# Substitutions in a nanobody directed at a Pop8-like protein

The target was the ribonucleases P/MRP subunit Pop8-like domain-containing protein from Agaricomycetes.

Target sequence: MEPANHYIRFSVSPPNTDALTLRKALQDALSQTFGLVAANTYIDILWVAEDGTEVVLRVARSNAQRVLSAVAASAAYPRLSLVKSSAFLPSLLSVEPLS

Starting nanobody, numbered sequentially along the chain: QVQLVESGGGLVQAGGSLRLSCAASGRTSSIFATGWFRQAPGKEREFVAAIISIGDIPYYADSVKGRFTISRDNAKNTVYLQMNSLKPEDTAVYYCAAIGGFSDRLSQPSEYKYWGQGTQVTVSS

Predicted structure:
């Protein structure tokens, strides 16, 4: 059972394909913005682009604003920039209907 | 860095069924979407179906909706196309293809970086 989730798509600059590095950047942003305990926020990295320019992650809906705010406030590298977020995964992916 | 191999093609009578497989190897964890395209002699390559790895979200061309089902087995790095109620107009070489970056244009062949060599499907009357 998946509880209430929120999905976030970030662009990544400079490109980075290493999920551990991306996780650490997110955790550091959270810690720096909201204090050390915030680094324990659960983040599930669902996909990292082959060229390292994008990442998709899942968080609890209750934590989504915290993650978005921390990333927006962060000056750390790699730089994560919001592309889109959604509670509904197909909406995040913006795939055009096929007709 | 990704290799795709199709299998499961063959000759079948109209109304019959076939299941195509697309086995992926190499750097499969970066695959964003896997698609099926088909090409009949003298025609352009046509989108059939695609599945996005995140959430196993399927998309279909209108001509196959309700008859074909795309699915994915992550443990086997394999995508399947179950083709039911086959018609002679489904006769084509079927190609598996994969995208490694984000795309919102799954029906466009130019979005797909990796391609298999194809498997023939022939539907007789």
């Amino acid at each position: 059972m998946e509880p209430a989730n929120h999905y976030i798509r970030f662009s990544v600059s400079p490109p980075n394909t290493d999920a551990l590095t991306l996780r650490k950047a997110l955790q550091d942003a959270l810690s720096q913005t909201f204090g050390l305990v915030a680094a324990n926020t659960y983040i599930d990295i669902l996909w990292v682009a082959e060229d390292g320019t994008e990442v998709v992650l899942r968080v609890a809906r209750s934590n989504a604003q915290r993650v978005l705010s921390a990333v927006a406030a962060s000056a750390a590298y790699p730089r994560l920039s919001l592309v889109k977020s959604s509670a509904f995964l197909p909406s995040l992916l913006s795939v055009e209907p096929l007709s | 860095q990704v290799q795709l191999v199709e299998s499961g093609g063959g000759l079948v009578q109209a109304g019959g069924s076939l299941r195509l497989s697309c086995a992926a190897s190499g750097r499969t964890s970066s695959i964003f979407a896997t698609g099926w395209f088909r090409q009949a002699p003298g025609k352009e390559r046509e989108f059939v179906a695609a599945i996005i790895s995140i959430g196993d979200i399927p998309y279909y061309a209108d001509s196959v909706k309700g008859r074909f089902t795309i699915s994915r087995d992550n443990a086997k790095n394999t995508v399947y196309l179950q083709m039911n109620s086959l018609k002679p107009e489904d006769t084509a070489v079927y190609y598996c293809a994969a995208i490694g970056g984000f795309s919102d244009r799954l029906s466009q062949p130019s979005e797909y970086k990796y391609w298999g060599q194809g498997t023939q499907v022939t539907v007789s009357s």

Every structure and outcome described here was computed, and none was measured.

## F to N at position 32

In CDR1 of the binder, F32 lay against W47, on a strand of the target, and L93, on a target helix. Binding under the substitution to N was predicted to be severely impaired.

The mutant could not be placed reliably on the target. A small, polar amide is probably a poor replacement for a phenyl ring between two hydrophobic side chains. The starting sequence remained the working design.

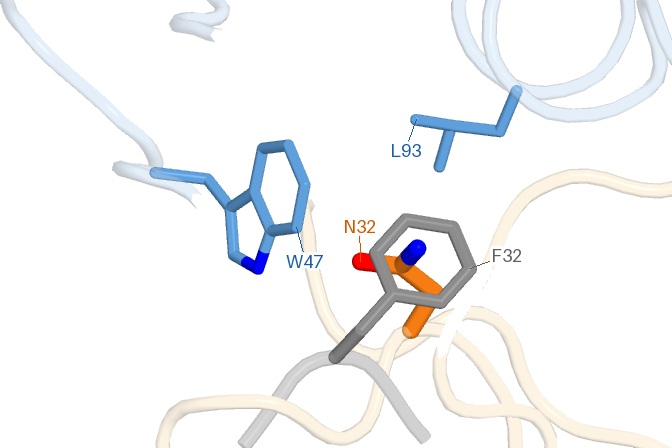
F to N at position 32 beside target W47 and L93, with the old side chain in gray, the new one in orange and the target's residues in blue. Dashes in these pictures mark polar contacts in a single prediction; the text counts only contacts that most of the models share.

## I to D at position 57 and Y to V at position 59

These CDR2 residues each had a nonpolar partner on the target: I57 met P90, and Y59 met V95. The doubly substituted binder was predicted to grip the target far less tightly.

No dependable model of the complex emerged. Putting a carboxylate beside proline and shortening the side chain that reached V95 could each have been costly, but their effects could not be separated. Neither substitution was kept.

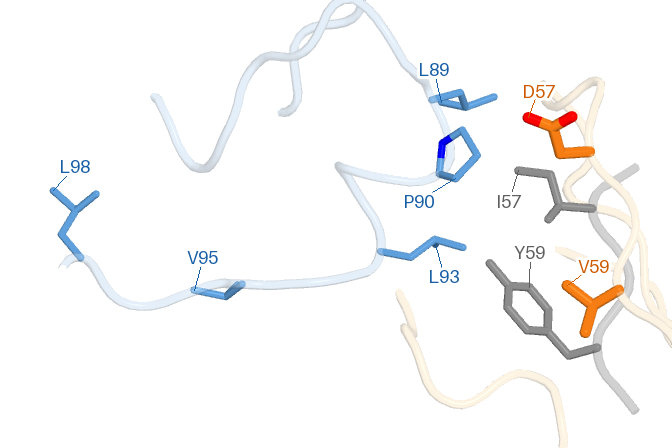
I to D at position 57 and Y to V at position 59, with target L89, P90, L93, V95 and L98.

## D to Y at position 104

The backbone of D104, in CDR3, was hydrogen-bonded to the backbone of target E96. In the prediction, tyrosine here seemed to hurt binding.

Y104 preserved that bond and added contact with target V95, so the contacts did not explain the decline. The working design kept D104.

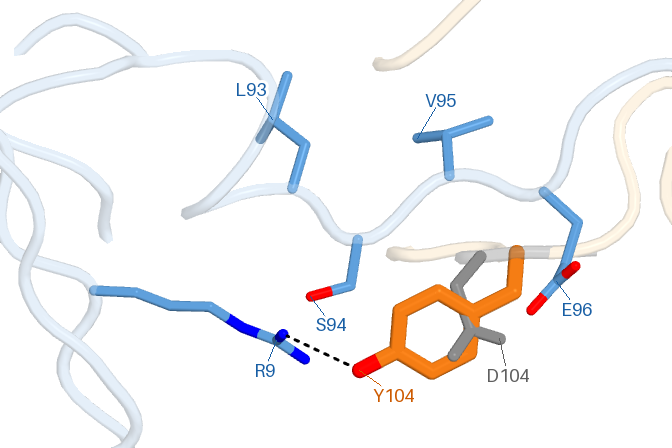
D to Y at position 104, with target R9, L93, S94, V95 and E96.

## G to F at position 100

G100, also in CDR3, formed a main-chain hydrogen bond with the backbone of E50 in a target loop. With phenylalanine in its place, predicted binding was greatly impaired.

The mutant had no trustworthy binding mode. Where two backbones approach this closely, there may be too little room for an aromatic ring. The substitution was discarded.

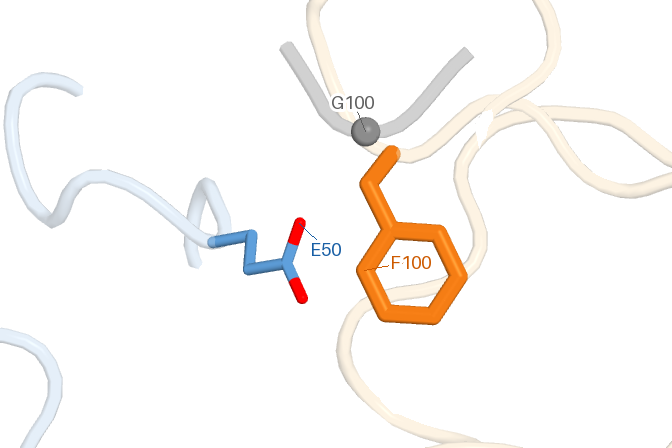
G to F at position 100, with target E50.

## F to L at position 102

The ring of F102 in CDR3 rested against target R9, W47 and L93. The leucine form of the binder was expected to hold the target much less tightly.

Its position on the target could not be established. Leucine is hydrophobic too, which suggested that the site depended on the size or flat face of the ring, a shape well suited to tryptophan and arginine neighbors. F102 stayed.

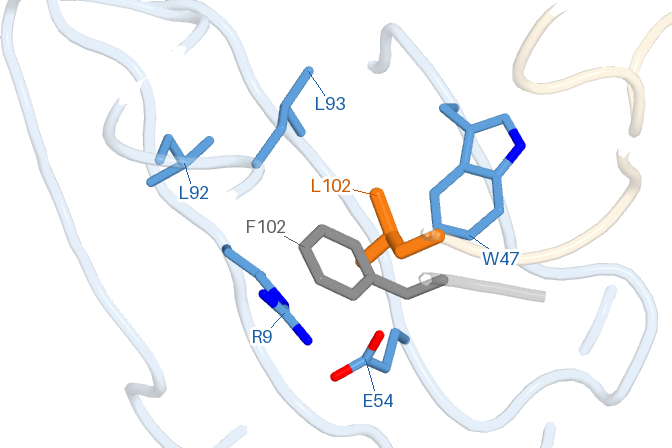
F to L at position 102, with target R9, W47, E54, L92 and L93.

## G to A at position 100

This mutant gave a methyl side chain to the binder's G100, whose contact was the backbone hydrogen bond with target E50. The substitution seemed to help binding in the model.

A100 retained the bond and also nestled against E50. A methyl group was apparently small enough to fit where a phenyl ring had not, and it may have steadied the loop by restricting backbone motion. This mutant became the working design.

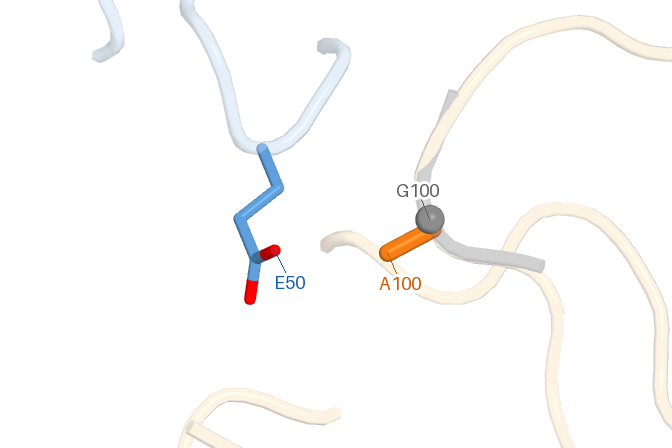
G to A at position 100, with target E50.

## S to T at position 29

S29 in CDR1 only grazed target W47 and V48. Computed binding was essentially preserved under the substitution to threonine.

T29 was just as peripheral, keeping a hydroxyl group while its extra methyl found no substantial contact. The working design retained serine.

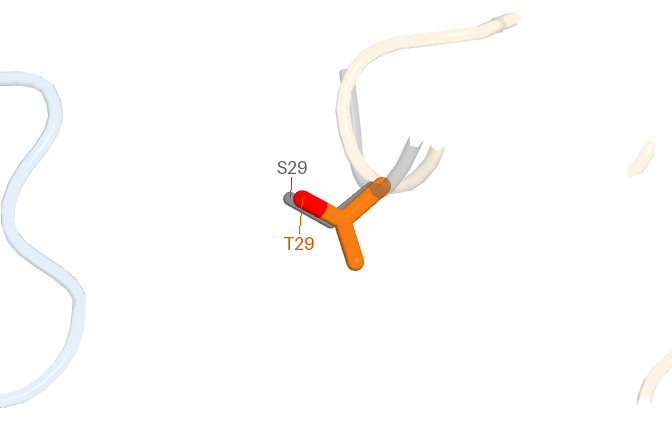
S to T at position 29, with no target residue close enough to be drawn.

## R to Q at position 27 and I to F at position 54

R27 in CDR1 brushed target T17 and E50, while I54 in CDR2 sat among the hydrophobic target residues L46, W47, V56 and L89. The form carrying both substitutions was predicted to grip the target about as tightly as the working design.

Q27 kept only a faint contact with E50. F54 met the same partners as isoleucine and also reached L93. The patch appeared able to accommodate a larger hydrophobic group, although opposing effects of the two substitutions could have cancelled. Neither was carried forward.

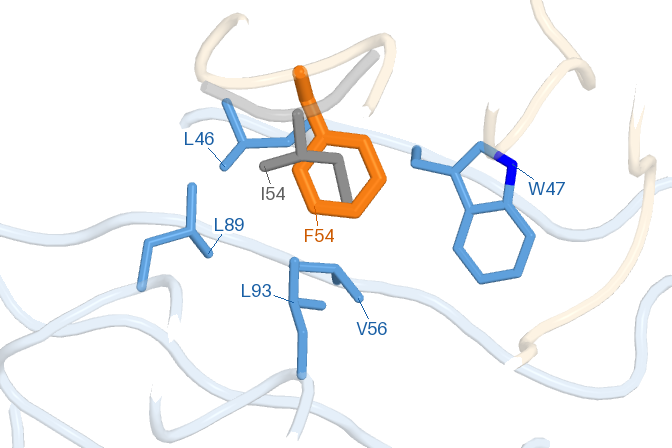
I to F at position 54, with target L46, W47, V56, L89 and L93.

## A to D at position 100

The binder's A100 touched target E50 and shared a backbone hydrogen bond with it. According to the prediction, aspartate here seemed to hurt binding badly.

The calculation did not settle on a credible complex. A carboxylate so near E50 would be expected to repel it. Together with the phenylalanine mutant, this pointed to a position suited to a small, uncharged residue, and A100 was retained.

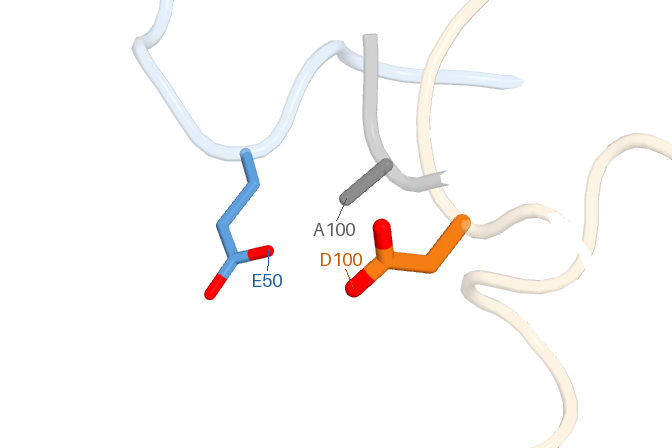
A to D at position 100, with target E50.

## P to T at position 58 and G to N at position 101

P58 in CDR2 had no persistent contact with the target, and G101 in CDR3 only skimmed target W47. Binding under this pair of substitutions was predicted to improve.

T58 likewise found no lasting partner. N101 lay against target D51 and hydrogen-bonded to its backbone, a role that suits a neutral amide beside an acidic loop. This was the more visible explanation, but an indirect effect of replacing proline could not be excluded. Both substitutions entered the working design.

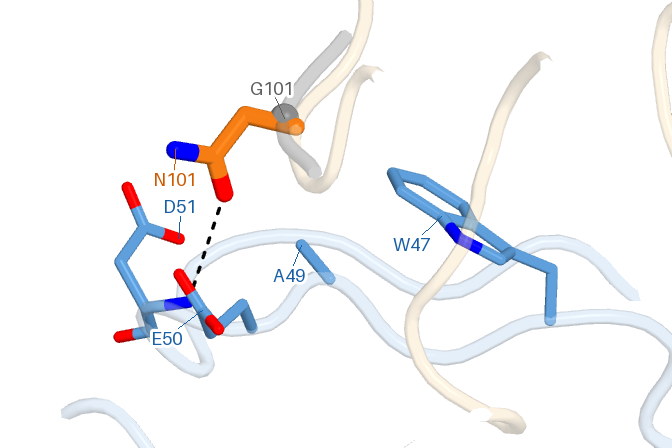
G to N at position 101, with target W47, A49, E50 and D51.

## S to V at position 29

The binder's S29 still sat at the margin of the interface, in light contact with target W47 and V48. The valine form was modelled as gripping the target less tightly.

V29 made the same marginal contacts, while a contact that the binder's D104 had by then formed with target V95 disappeared. Since the similarly shaped threonine had been tolerated, the hydroxyl may have mattered, though the local contacts did not show how. Serine was kept.

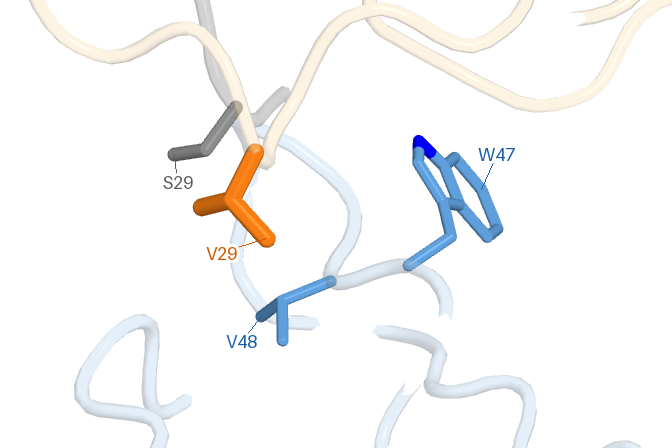
S to V at position 29, with target W47 and V48.

## S to R at position 30

S30 in CDR1 touched target E50 and made a backbone hydrogen bond to W47. Arginine at this position seemed to help predicted binding.

R30 kept both interactions, reached target T17, and formed hydrogen bonds to the backbones of T17 and V48. The binder's R27 lost its contact with T17. The long side chain probably succeeded by bringing hydrogen-bond donors to main-chain carbonyls beyond the reach of serine, and its positive charge may have suited the acidic surroundings. R30 joined the working design.

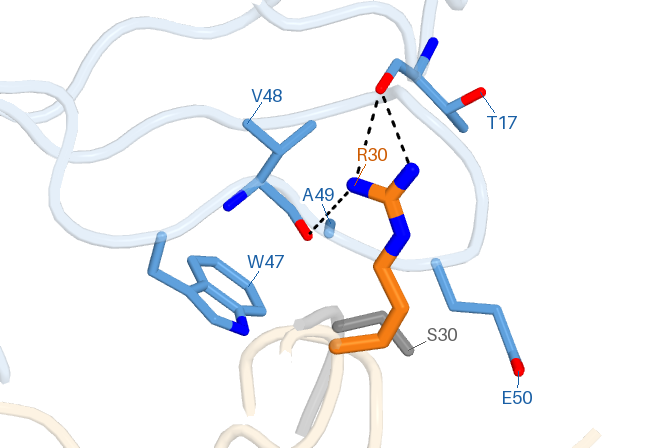
S to R at position 30, with target T17, W47, V48, A49 and E50.

## I to P at position 54 and F to K at position 102

In the working design, I54 contacted target L46, W47, V56, L89 and now also L93, while F102 contacted R9, W47 and L93. Under the two substitutions, computed binding was severely impaired.

No reliable docked arrangement was found. Proline could have distorted CDR2 and covered less of the hydrophobic patch, while lysine would have replaced a ring with a positive charge near target R9. Either might have sufficed, and both were rejected.

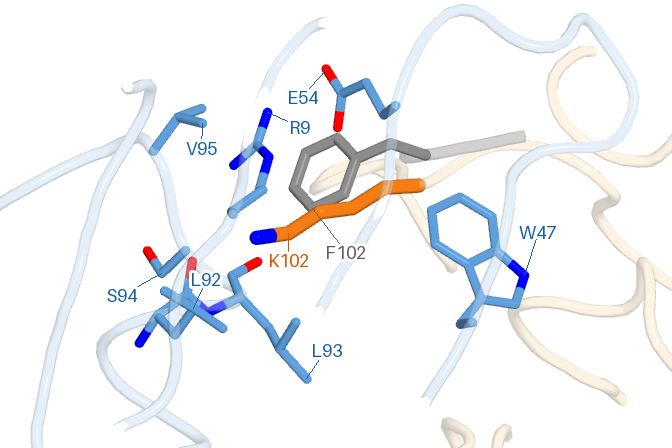
F to K at position 102, with the mutant laid onto the earlier design's pose near target R9, W47, L92 and L93.

## I to V at position 54 and Y to R at position 114

The binder's I54 occupied the hydrophobic patch around target W47, and Y114 in CDR3 both touched and hydrogen-bonded to target E50. This form of the binder was predicted to grip far less tightly.

V54 retained L46, W47 and L89 but no longer reached V56 or L93. R114 made no stable target contact, despite a charge complementary to E50. The binder also lost the salt bridge from K113 to E50 and the hydrogen bond from R30 to the V48 backbone. With both regions disturbed, neither substitution could be blamed alone. The working design was unchanged.

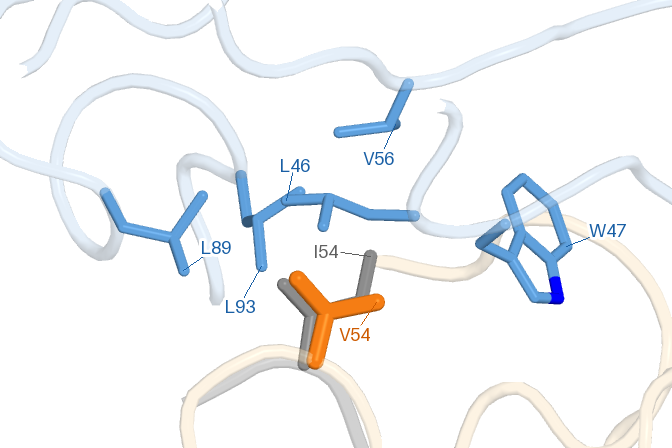
I to V at position 54, with target L46, W47, V56, L89 and L93.

## F to I at position 102

Here the binder's F102, in contact with target R9, W47 and L93, was exchanged for a β-branched side chain. The substitution seemed to hurt modelled binding greatly.

I102 still met R9 and W47 but lost L93. Hydrogen bonds from the binder's A100 and N101 to the E50 backbone vanished, as did that from R30 to the V48 backbone. In keeping with the leucine mutant, the ring appeared to do more than supply hydrophobic surface, perhaps holding CDR3 in register with the target loop. F102 was retained.

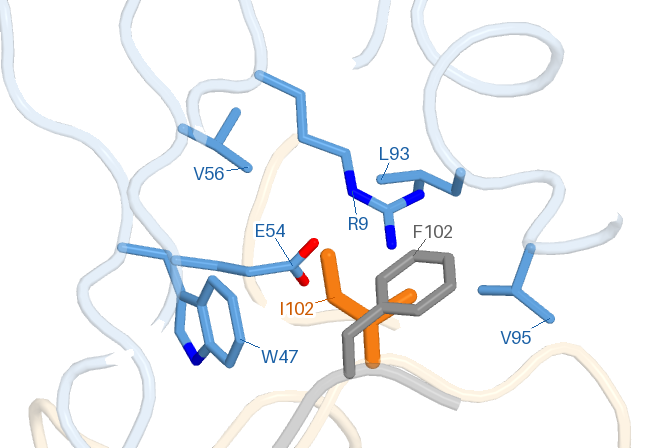
F to I at position 102, with target R9, W47, E54, V56, L93 and V95.

## I to L at position 54 and G to Y at position 55

In CDR2, I54 met target L46, W47, V56, L89 and L93, and its neighbor G55 lightly touched L89. Binding under these substitutions was predicted to be strongly impaired.

L54 lost L89 but kept the other partners, and Y55 settled against target L89 and P90. The added contact evidently did not compensate. Leucine's different branching or the loss of a flexible glycine may have strained the loop, but the pair left the cause unresolved. Neither was adopted.

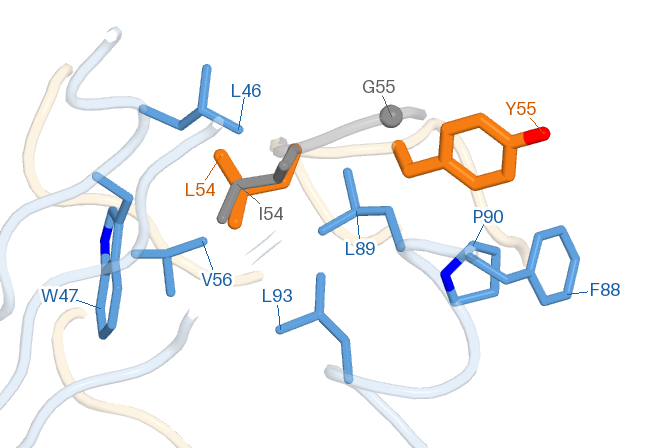
I to L at position 54 and G to Y at position 55, with target L46, W47, V56, F88, L89, P90 and L93.

## I to A at position 54

This mutant shortened the binder's I54, which bridged target strand residues L46, W47 and V56 and helix residues L89 and L93. The alanine form was expected to grip the target much less tightly.

It yielded no convincing complex. Made alone, the substitution supported the inference that this patch needed a sizeable hydrophobic side chain, consistent with the tolerance of the mutant containing F54. Isoleucine was kept.

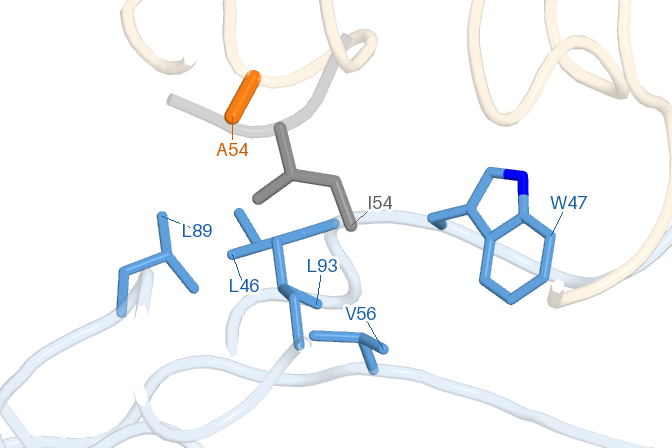
I to A at position 54, with the mutant laid onto the earlier design's pose near target L46, W47, V56, L89 and L93.

## The resulting design and the preferences of the target

The best design carried S to R at position 30, P to T at position 58, G to A at position 100 and G to N at position 101. It was predicted to bind far better than the starting nanobody, and its interface was modelled with confidence.

Final sequence: QVQLVESGGGLVQAGGSLRLSCAASGRTSRIFATGWFRQAPGKEREFVAAIISIGDITYYADSVKGRFTISRDNAKNTVYLQMNSLKPEDTAVYYCAAIANFSDRLSQPSEYKYWGQGTQVTVSS

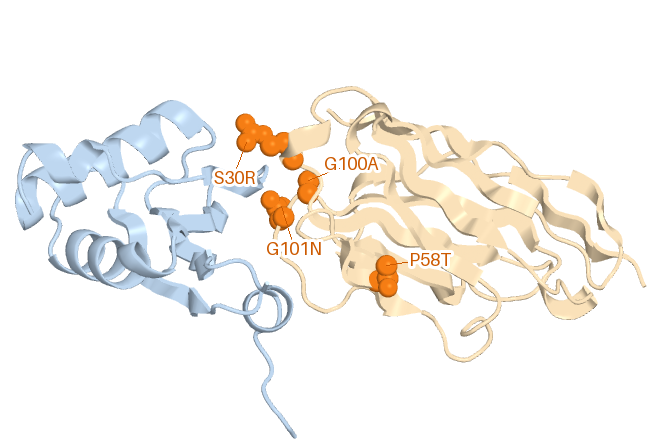
The whole final complex, with the target in pale blue, the binder in pale orange and the side chains that differ from the start as orange spheres.

The predictions favored thorough coverage of the hydrophobic surface around target W47 and L93. The binder's F32, I54 and F102 carried this region, with I52 on L93, I57 on L89 and P90, and D104 on V95 at its edge. Phenylalanine was preferred at positions 32 and 102, and a large nonpolar residue at 54, where isoleucine served and phenylalanine appeared acceptable.

Around target E50 and D51, the predictions favored a close fit with hydrogen bonds to the main chain. This called for a small, neutral alanine at binder position 100 and a long, donor-rich arginine at 30, reaching the T17 and V48 backbones. N101, introduced together with T58, bonded to the E50 and D51 backbones, while K113 and Y114 engaged E50 through a salt bridge and a hydrogen bond.

The predictions disfavored bulk or negative charge at binder position 100, aliphatic replacements for F102, a small polar residue at 32 and truncation at 54. Valine at 29 and tyrosine at 104 were also unfavorable, the latter a reminder that an added contact did not always improve predicted binding.